A phenylalanine on a helix sits in the middle of the site on this target, a RelE/ParE family toxin from a type II toxin-antitoxin system of Gammaproteobacteria. Around it lie mostly nonpolar helix and strand residues. The binder is a 121-residue nanobody, and numbering runs sequentially along each chain, not by an antibody scheme. All structures and binding effects described here are computed, and none is measured.

Target: MLTFGLEQADAYAAGMLERFTRIAEQPRLYQGIDHIRPGMRRSVYGAHAIYYREDGDGVLIVRILRGRDVSVALREGGET

Starting binder: QVQLVESGGGLVQAGGSLRLSCAASGRTSSYYMVGWFRQAPGKEREFVAVVIWEVGITDYAHSVKGRFTISRDNAKNTVYLQMNSLKPEDTAVYYCAVGNGINIRLRYDYWGQGTQVTVSS

In the starting model, the target's F20 meets binder residues Y32 of CDR1, I52 of CDR2, and I102 and I104 of CDR3. The binder's N100 and I102 also form backbone hydrogen bonds with the target strand at I61 and V59. Each round modifies the parent, meaning the best design so far.

Round 1 makes S29G, Y32W and I102S, and one would expect this variant to bind far more weakly than the parent. It cannot be placed reliably on the target. In the parent, I102 nestles among the target's F20, I23, A24, V59 and I61, a hollow that a small polar serine would probably fill poorly. The bulkier ring at binder position 32 could also contribute.

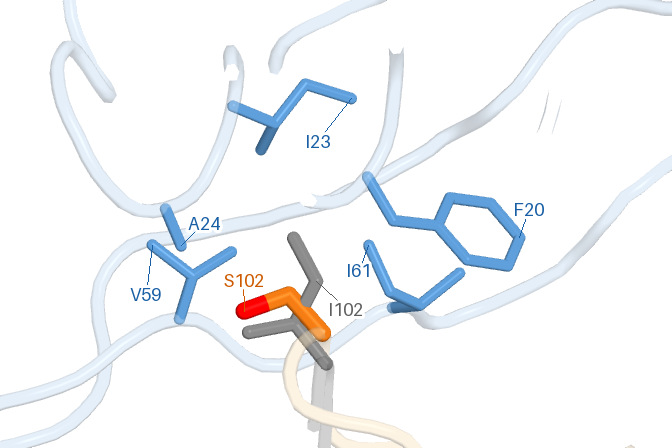
I102S beside target F20, I23, A24, V59 and I61, with the old side chain gray, the new one orange and target residues blue. Throughout, dashed lines are the polar contacts of just the one model drawn; the discussion ignores those that don't recur across predictions.

If R27K, I52V and N100D are made, as in round 2, predicted binding is far worse, with no dependable binding geometry. Valine shortens a side chain that rests on target F20, while aspartate brings a charge against target L60. Either might hurt, whereas binder R27 only grazes target E79. The starting design remains the parent.

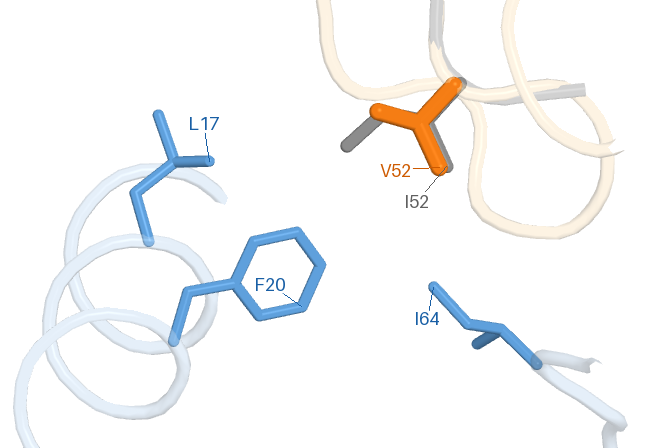
I52V laid onto the parent's pose, near target L17, F20 and I64.

In round 3, the predicted effect of Y32I, E54D and R107K is an improvement. Binder I32 keeps target I61 but gives up F20 and I64. D54 trades packing against target I64 for a salt bridge with R63, while K107 loses the bridge to target D55 and merely brushes D57. The shorter acid may be better placed for an ion pair, though no replacement is tested alone. All three carry forward.

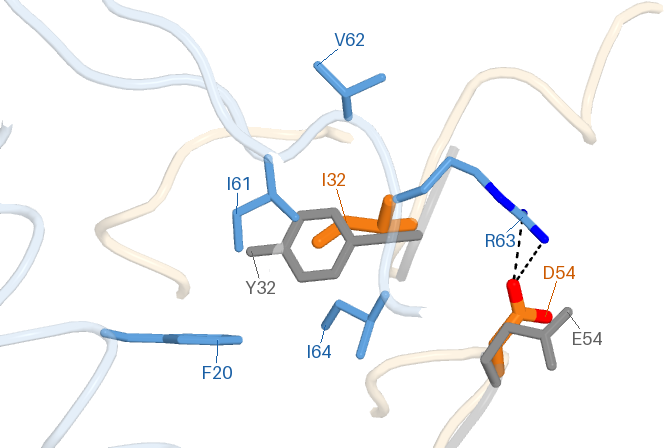
Y32I and E54D with target F20, I61, V62, R63 and I64.

Round 4 brings D54S, I57L and N100T, which would be expected to weaken binding greatly. No trustworthy complex emerges. Serine cannot keep the salt bridge to target R63, leucine reshapes the side chain lying on target A13, M16 and L17, and threonine adds a branch beside the paired backbones. Their separate costs are unknown.

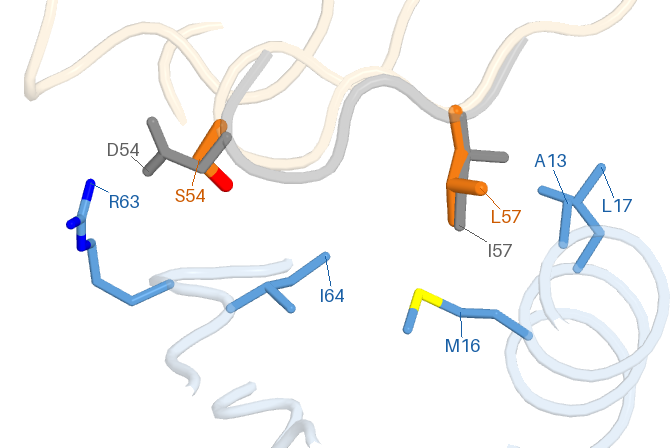
I57L and D54S laid onto the parent's pose, near target A13, M16, L17, R63 and I64.

With S30G, I32D and M33K in round 5, the binder is predicted to bind far worse and finds no clear placement. Of these CDR1 residues, only I32 holds a steady contact in the parent, against target I61. Pressing a carboxylate onto that nonpolar side chain is a plausible cause.

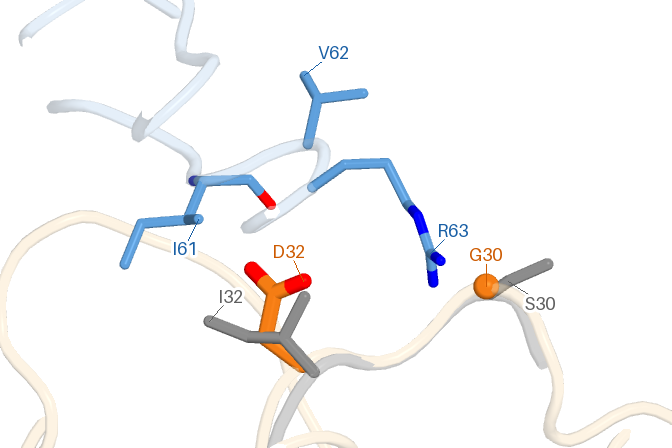
I32D and S30G laid onto the parent's pose, near target I61, V62 and R63.

Round 6 combines N100S, I104L and K107Y, and the computed effect is a large reduction in binding. In the parent, these CDR3 residues meet target L60, F20 and, faintly, D57. The variant's geometry is too uncertain to read, but a shorter side chain at L60 and a differently branched one at F20 could both loosen the loop.

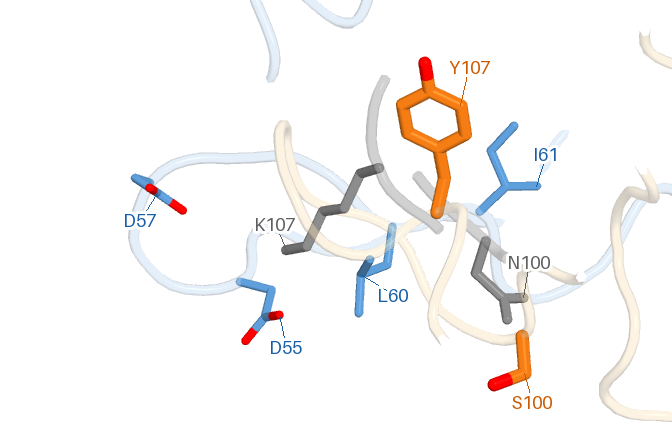
N100S and K107Y laid onto the parent's pose, near target D55, D57, L60 and I61.

Round 7 tries S30D, Y31E and I32L, and one would expect much weaker binding. The model settles on no convincing arrangement. Binder positions 30 and 31 have no lasting contacts to lose, and leucine keeps a hydrophobic group for target I61, so contacts explain little. The adjacent new negative charges may be unfavorable.

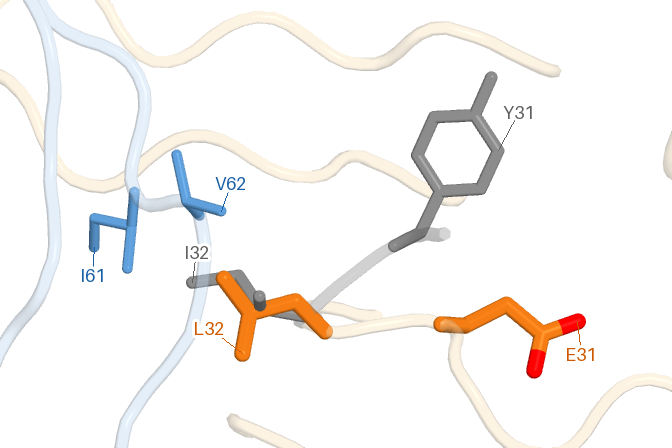
I32L and Y31E laid onto the parent's pose, near target I61 and V62.

If D59N, G101L and K107Q are made, as in round 8, modelled binding is far worse and the pose is unresolved. The parent's D59 leans on target L17, and its G101 skims target V59, L60 and I61. Because that glycine lies between the strand-pairing residues, leucine might disturb their backbone, though the other replacements also remove charges.

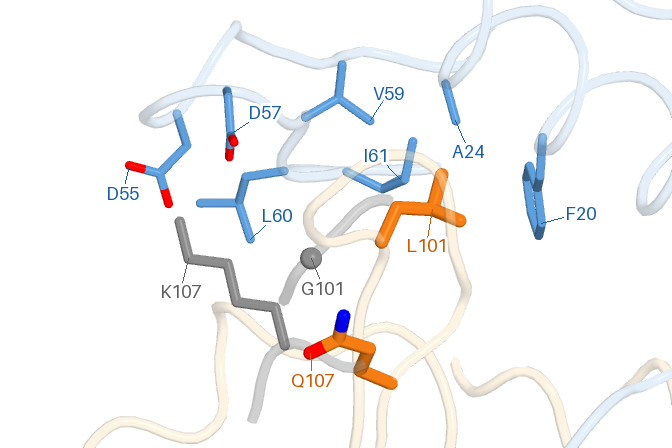
G101L and K107Q with target F20, A24, D55, D57 and V59 to I61.

In round 9, I52F, N100S and G101R produce a large predicted reduction. They put an aromatic ring where isoleucine meets target F20 and alter consecutive residues along target L60 and I61. Crowding or poorer strand pairing is possible, but there is no reliable structure to decide. The round 3 design is still the parent.

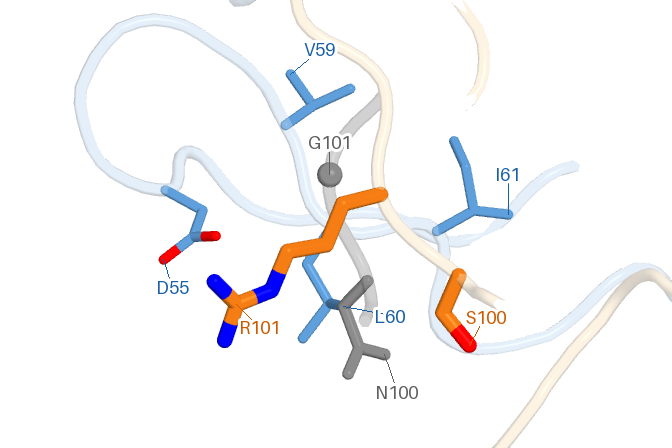
N100S and G101R with target D55, V59, L60 and I61.

Round 10 makes W53L alone, and one would expect the variant to bind more tightly than the parent. Neither side chain at this CDR2 position steadily touches the target, but its neighbors gain contacts. Binder D54 now rests against target I64 and hydrogen bonds to its backbone, and binder V55 reaches target M16. Removing the bulky indole perhaps lets the loop settle closer. This variant becomes the parent.

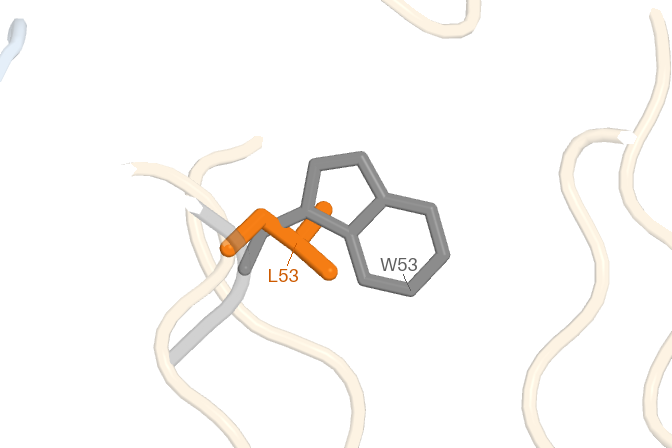
W53L, with no target residue near enough to draw.

With I104V in round 11, the binder is predicted to bind far worse. Isoleucine at this CDR3 position reaches target F20, whereas valine, one carbon smaller, keeps no steady contact. Binder I102 also loses target I23. The extra reach therefore seems both to cover the phenylalanine and to help seat the loop, and I104 stays.

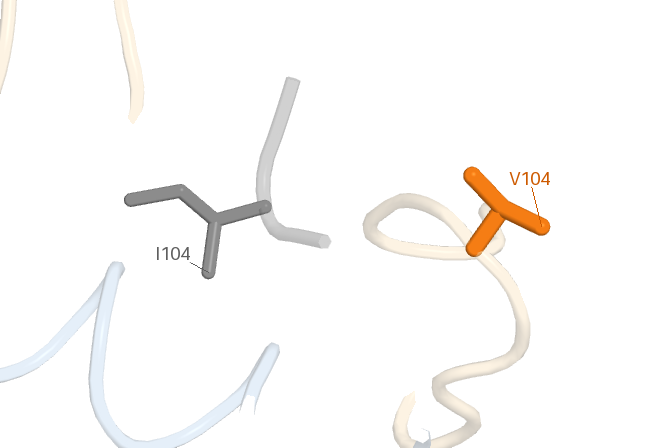
I104V with the old binder laid onto the new pose and no target residue near enough to draw.

In round 12, the computed effect of I52V, D54S and N103Q is about neutral. V52 only grazes target F20 and I64, S54 keeps the hydrogen bond to the I64 backbone but loses the R63 salt bridge, and Q103 brushes target A24. Elsewhere, binder I57 gains target F20 while N100 loses target L60. The parent is retained. Tolerance of I52V and D54S here casts suspicion on the N100 replacements of rounds 2 and 4, although the backgrounds differ.

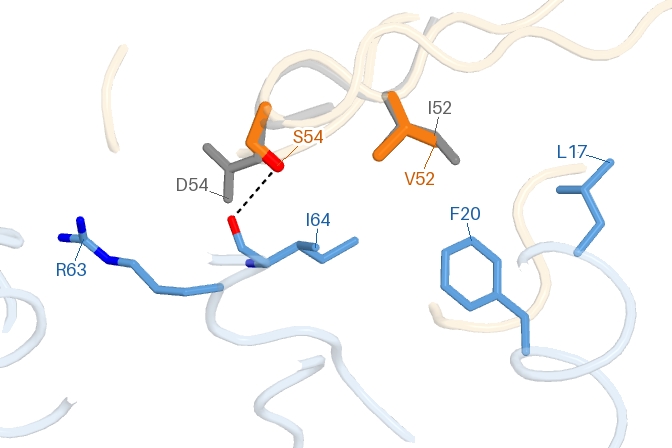
D54S and I52V with target L17, F20, R63 and I64.

Round 13 makes only G101A, and much weaker binding is expected. Glycine lightly touches target V59 and L60, and adding a methyl group leaves no credible complex. Such faint contacts do not explain the loss, which may reflect the loop's conformation in this particular parent.

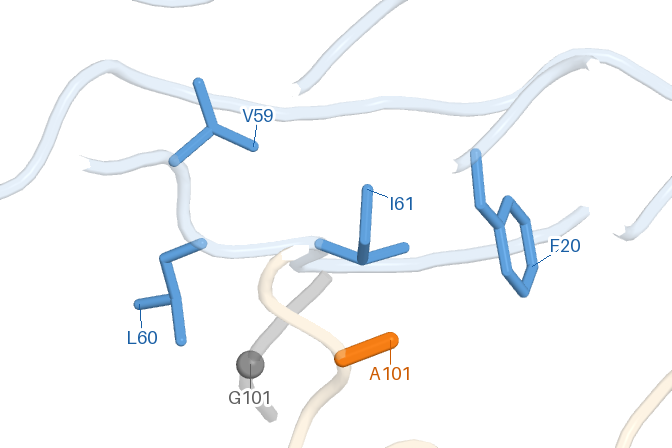
G101A with target F20, V59, L60 and I61.

If M33K, G56D and G101S are made, as in round 14, the binder is predicted to bind better. Positions 33 and 56 have no steady target contact before or after, and S101 skims target V59 and L60 as glycine does. Binder N100 even loses an additional hydrogen bond to the backbone of target I61, though the main-chain pairing holds. The contacts do not account for the gain, and serine's acceptance argues against a simple size limit at 101. All three replacements enter the parent.

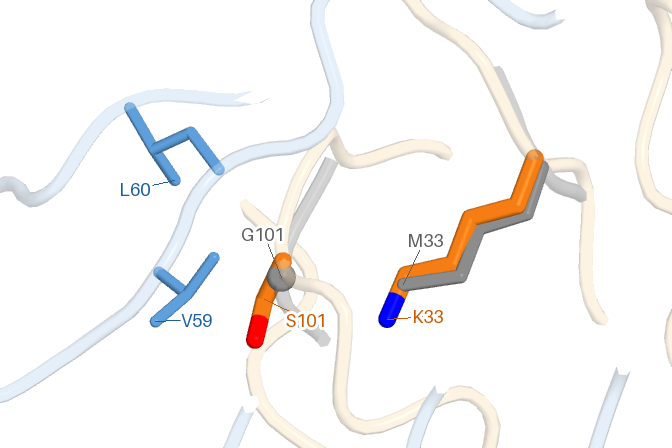
G101S and M33K with target V59 and L60.

In round 15, the predicted effect of I102L is a reduction. Leucine touches the same target residues, F20, I23, A24, V59 and I61, and keeps the backbone bond with V59. The difference presumably lies in finer shape, or in the preference of beta-branched isoleucine for an extended backbone. I102 is kept.

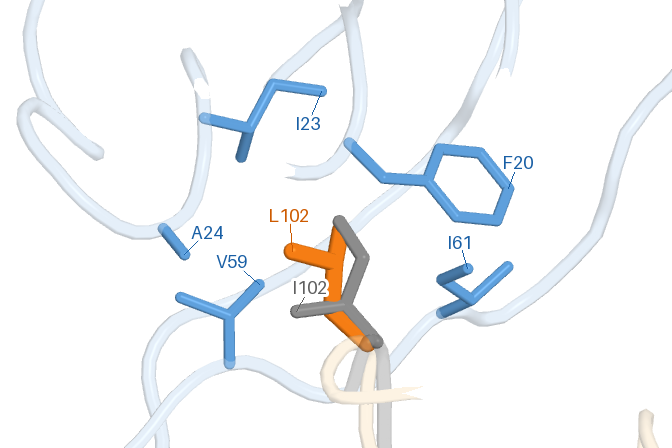
I102L with target F20, I23, A24, V59 and I61.

Round 16 introduces I52F, I57L and N103H, a variant expected to bind far more weakly. Its position on the target is uncertain. The parent's N103 has no persistent contact, but its I52 and I57 cover target F20, A13, M16 and L17. Reshaping both may spoil the fit to the helix even though they stay hydrophobic.

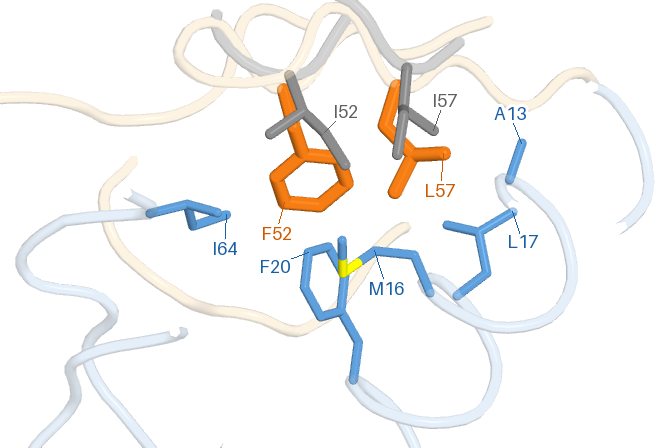
I57L and I52F with target A13, M16, L17, F20 and I64.

With S30Q, I32V and I52G in round 17, computed binding is far worse, and no well-defined complex forms. Glycine removes the side chain that meets target F20, and valine trims the one on target I61. Lost nonpolar packing is a likelier cause than the change at binder S30, which has no steady partner.

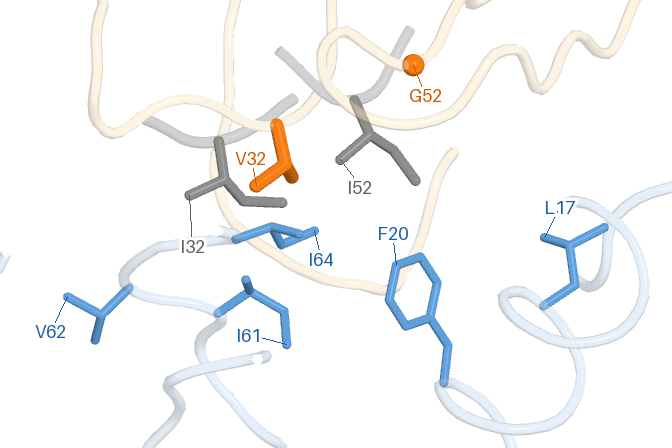
I32V and I52G with target L17, F20, I61, V62 and I64.

In round 18, I32L, D54Y and S101Y give a large predicted reduction, despite new contacts. L32 adds target F20 to I61, and Y101 lies against target G58. Y54 still touches target R63 and I64, but loses the salt bridge and hydrogen bonds to the backbone of V62 instead of I64. The lost ion pair or the strain of fitting large rings may outweigh the added packing.

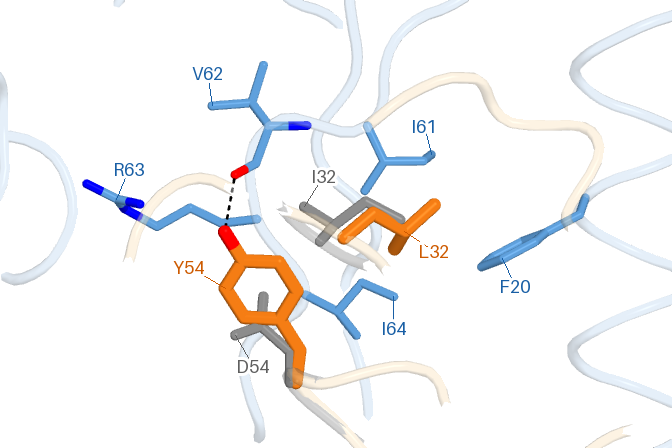
D54Y and I32L with target F20 and I61 to I64.

Round 19 makes R27D, S101V and I102L, and one would expect far weaker binding than the parent's. There is no secure pose to inspect. I102L is already unfavorable alone, and valine beside it may further disturb the segment along target V59 and L60. Binder R27 has no steady contact, though its charge reversal could matter.

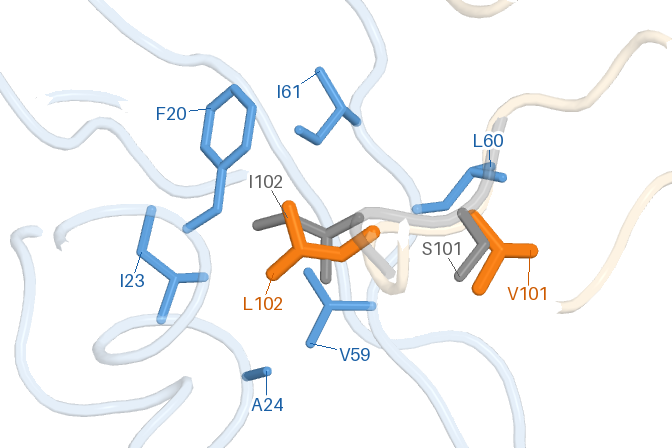
I102L and S101V with target F20, I23, A24 and V59 to I61.

The best design overall comes from round 14 and carries Y32I, M33K, W53L, E54D, G56D, G101S and R107K. It is predicted to bind far better than the start, with a confidently modelled interface.

Final binder: QVQLVESGGGLVQAGGSLRLSCAASGRTSSYIKVGWFRQAPGKEREFVAVVILDVDITDYAHSVKGRFTISRDNAKNTVYLQMNSLKPEDTAVYYCAVGNSINIRLKYDYWGQGTQVTVSS

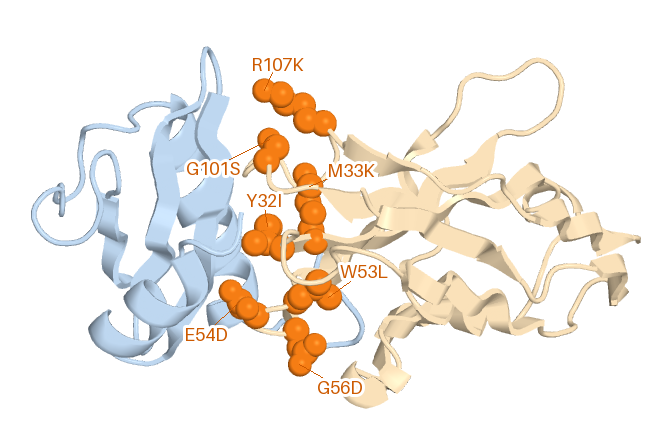
The final complex, with the target pale blue, the binder pale orange and side chains that differ from the start as orange spheres.

The predictions favor a binder that surrounds target F20 with closely fitted aliphatic side chains and pairs its CDR3 backbone with target V59 and I61. The firmest evidence supports isoleucine at binder positions 102 and 104, where leucine and valine, respectively, each lower predicted binding alone. N100 is worth keeping, as are I32 on target I61, I52 on F20 and I57 along the helix, although these are only changed in combinations. Binder V55, on target M16, H48 and I64, is never varied.

In CDR2, the models prefer leucine to tryptophan at 53 and favor a small polar residue at 54. Aspartate there engages target R63 and the I64 backbone, and serine is tolerated in one combination. Binder position 101 needs caution, since glycine, or serine alongside K33 and D56, fares well, while every variant with another residue there fares far worse. The predictions argue against putting polar groups into the hydrophobic contacts at 32 and 102, adding aromatic bulk at 52 or 54, or treating isoleucine, leucine and valine as interchangeable.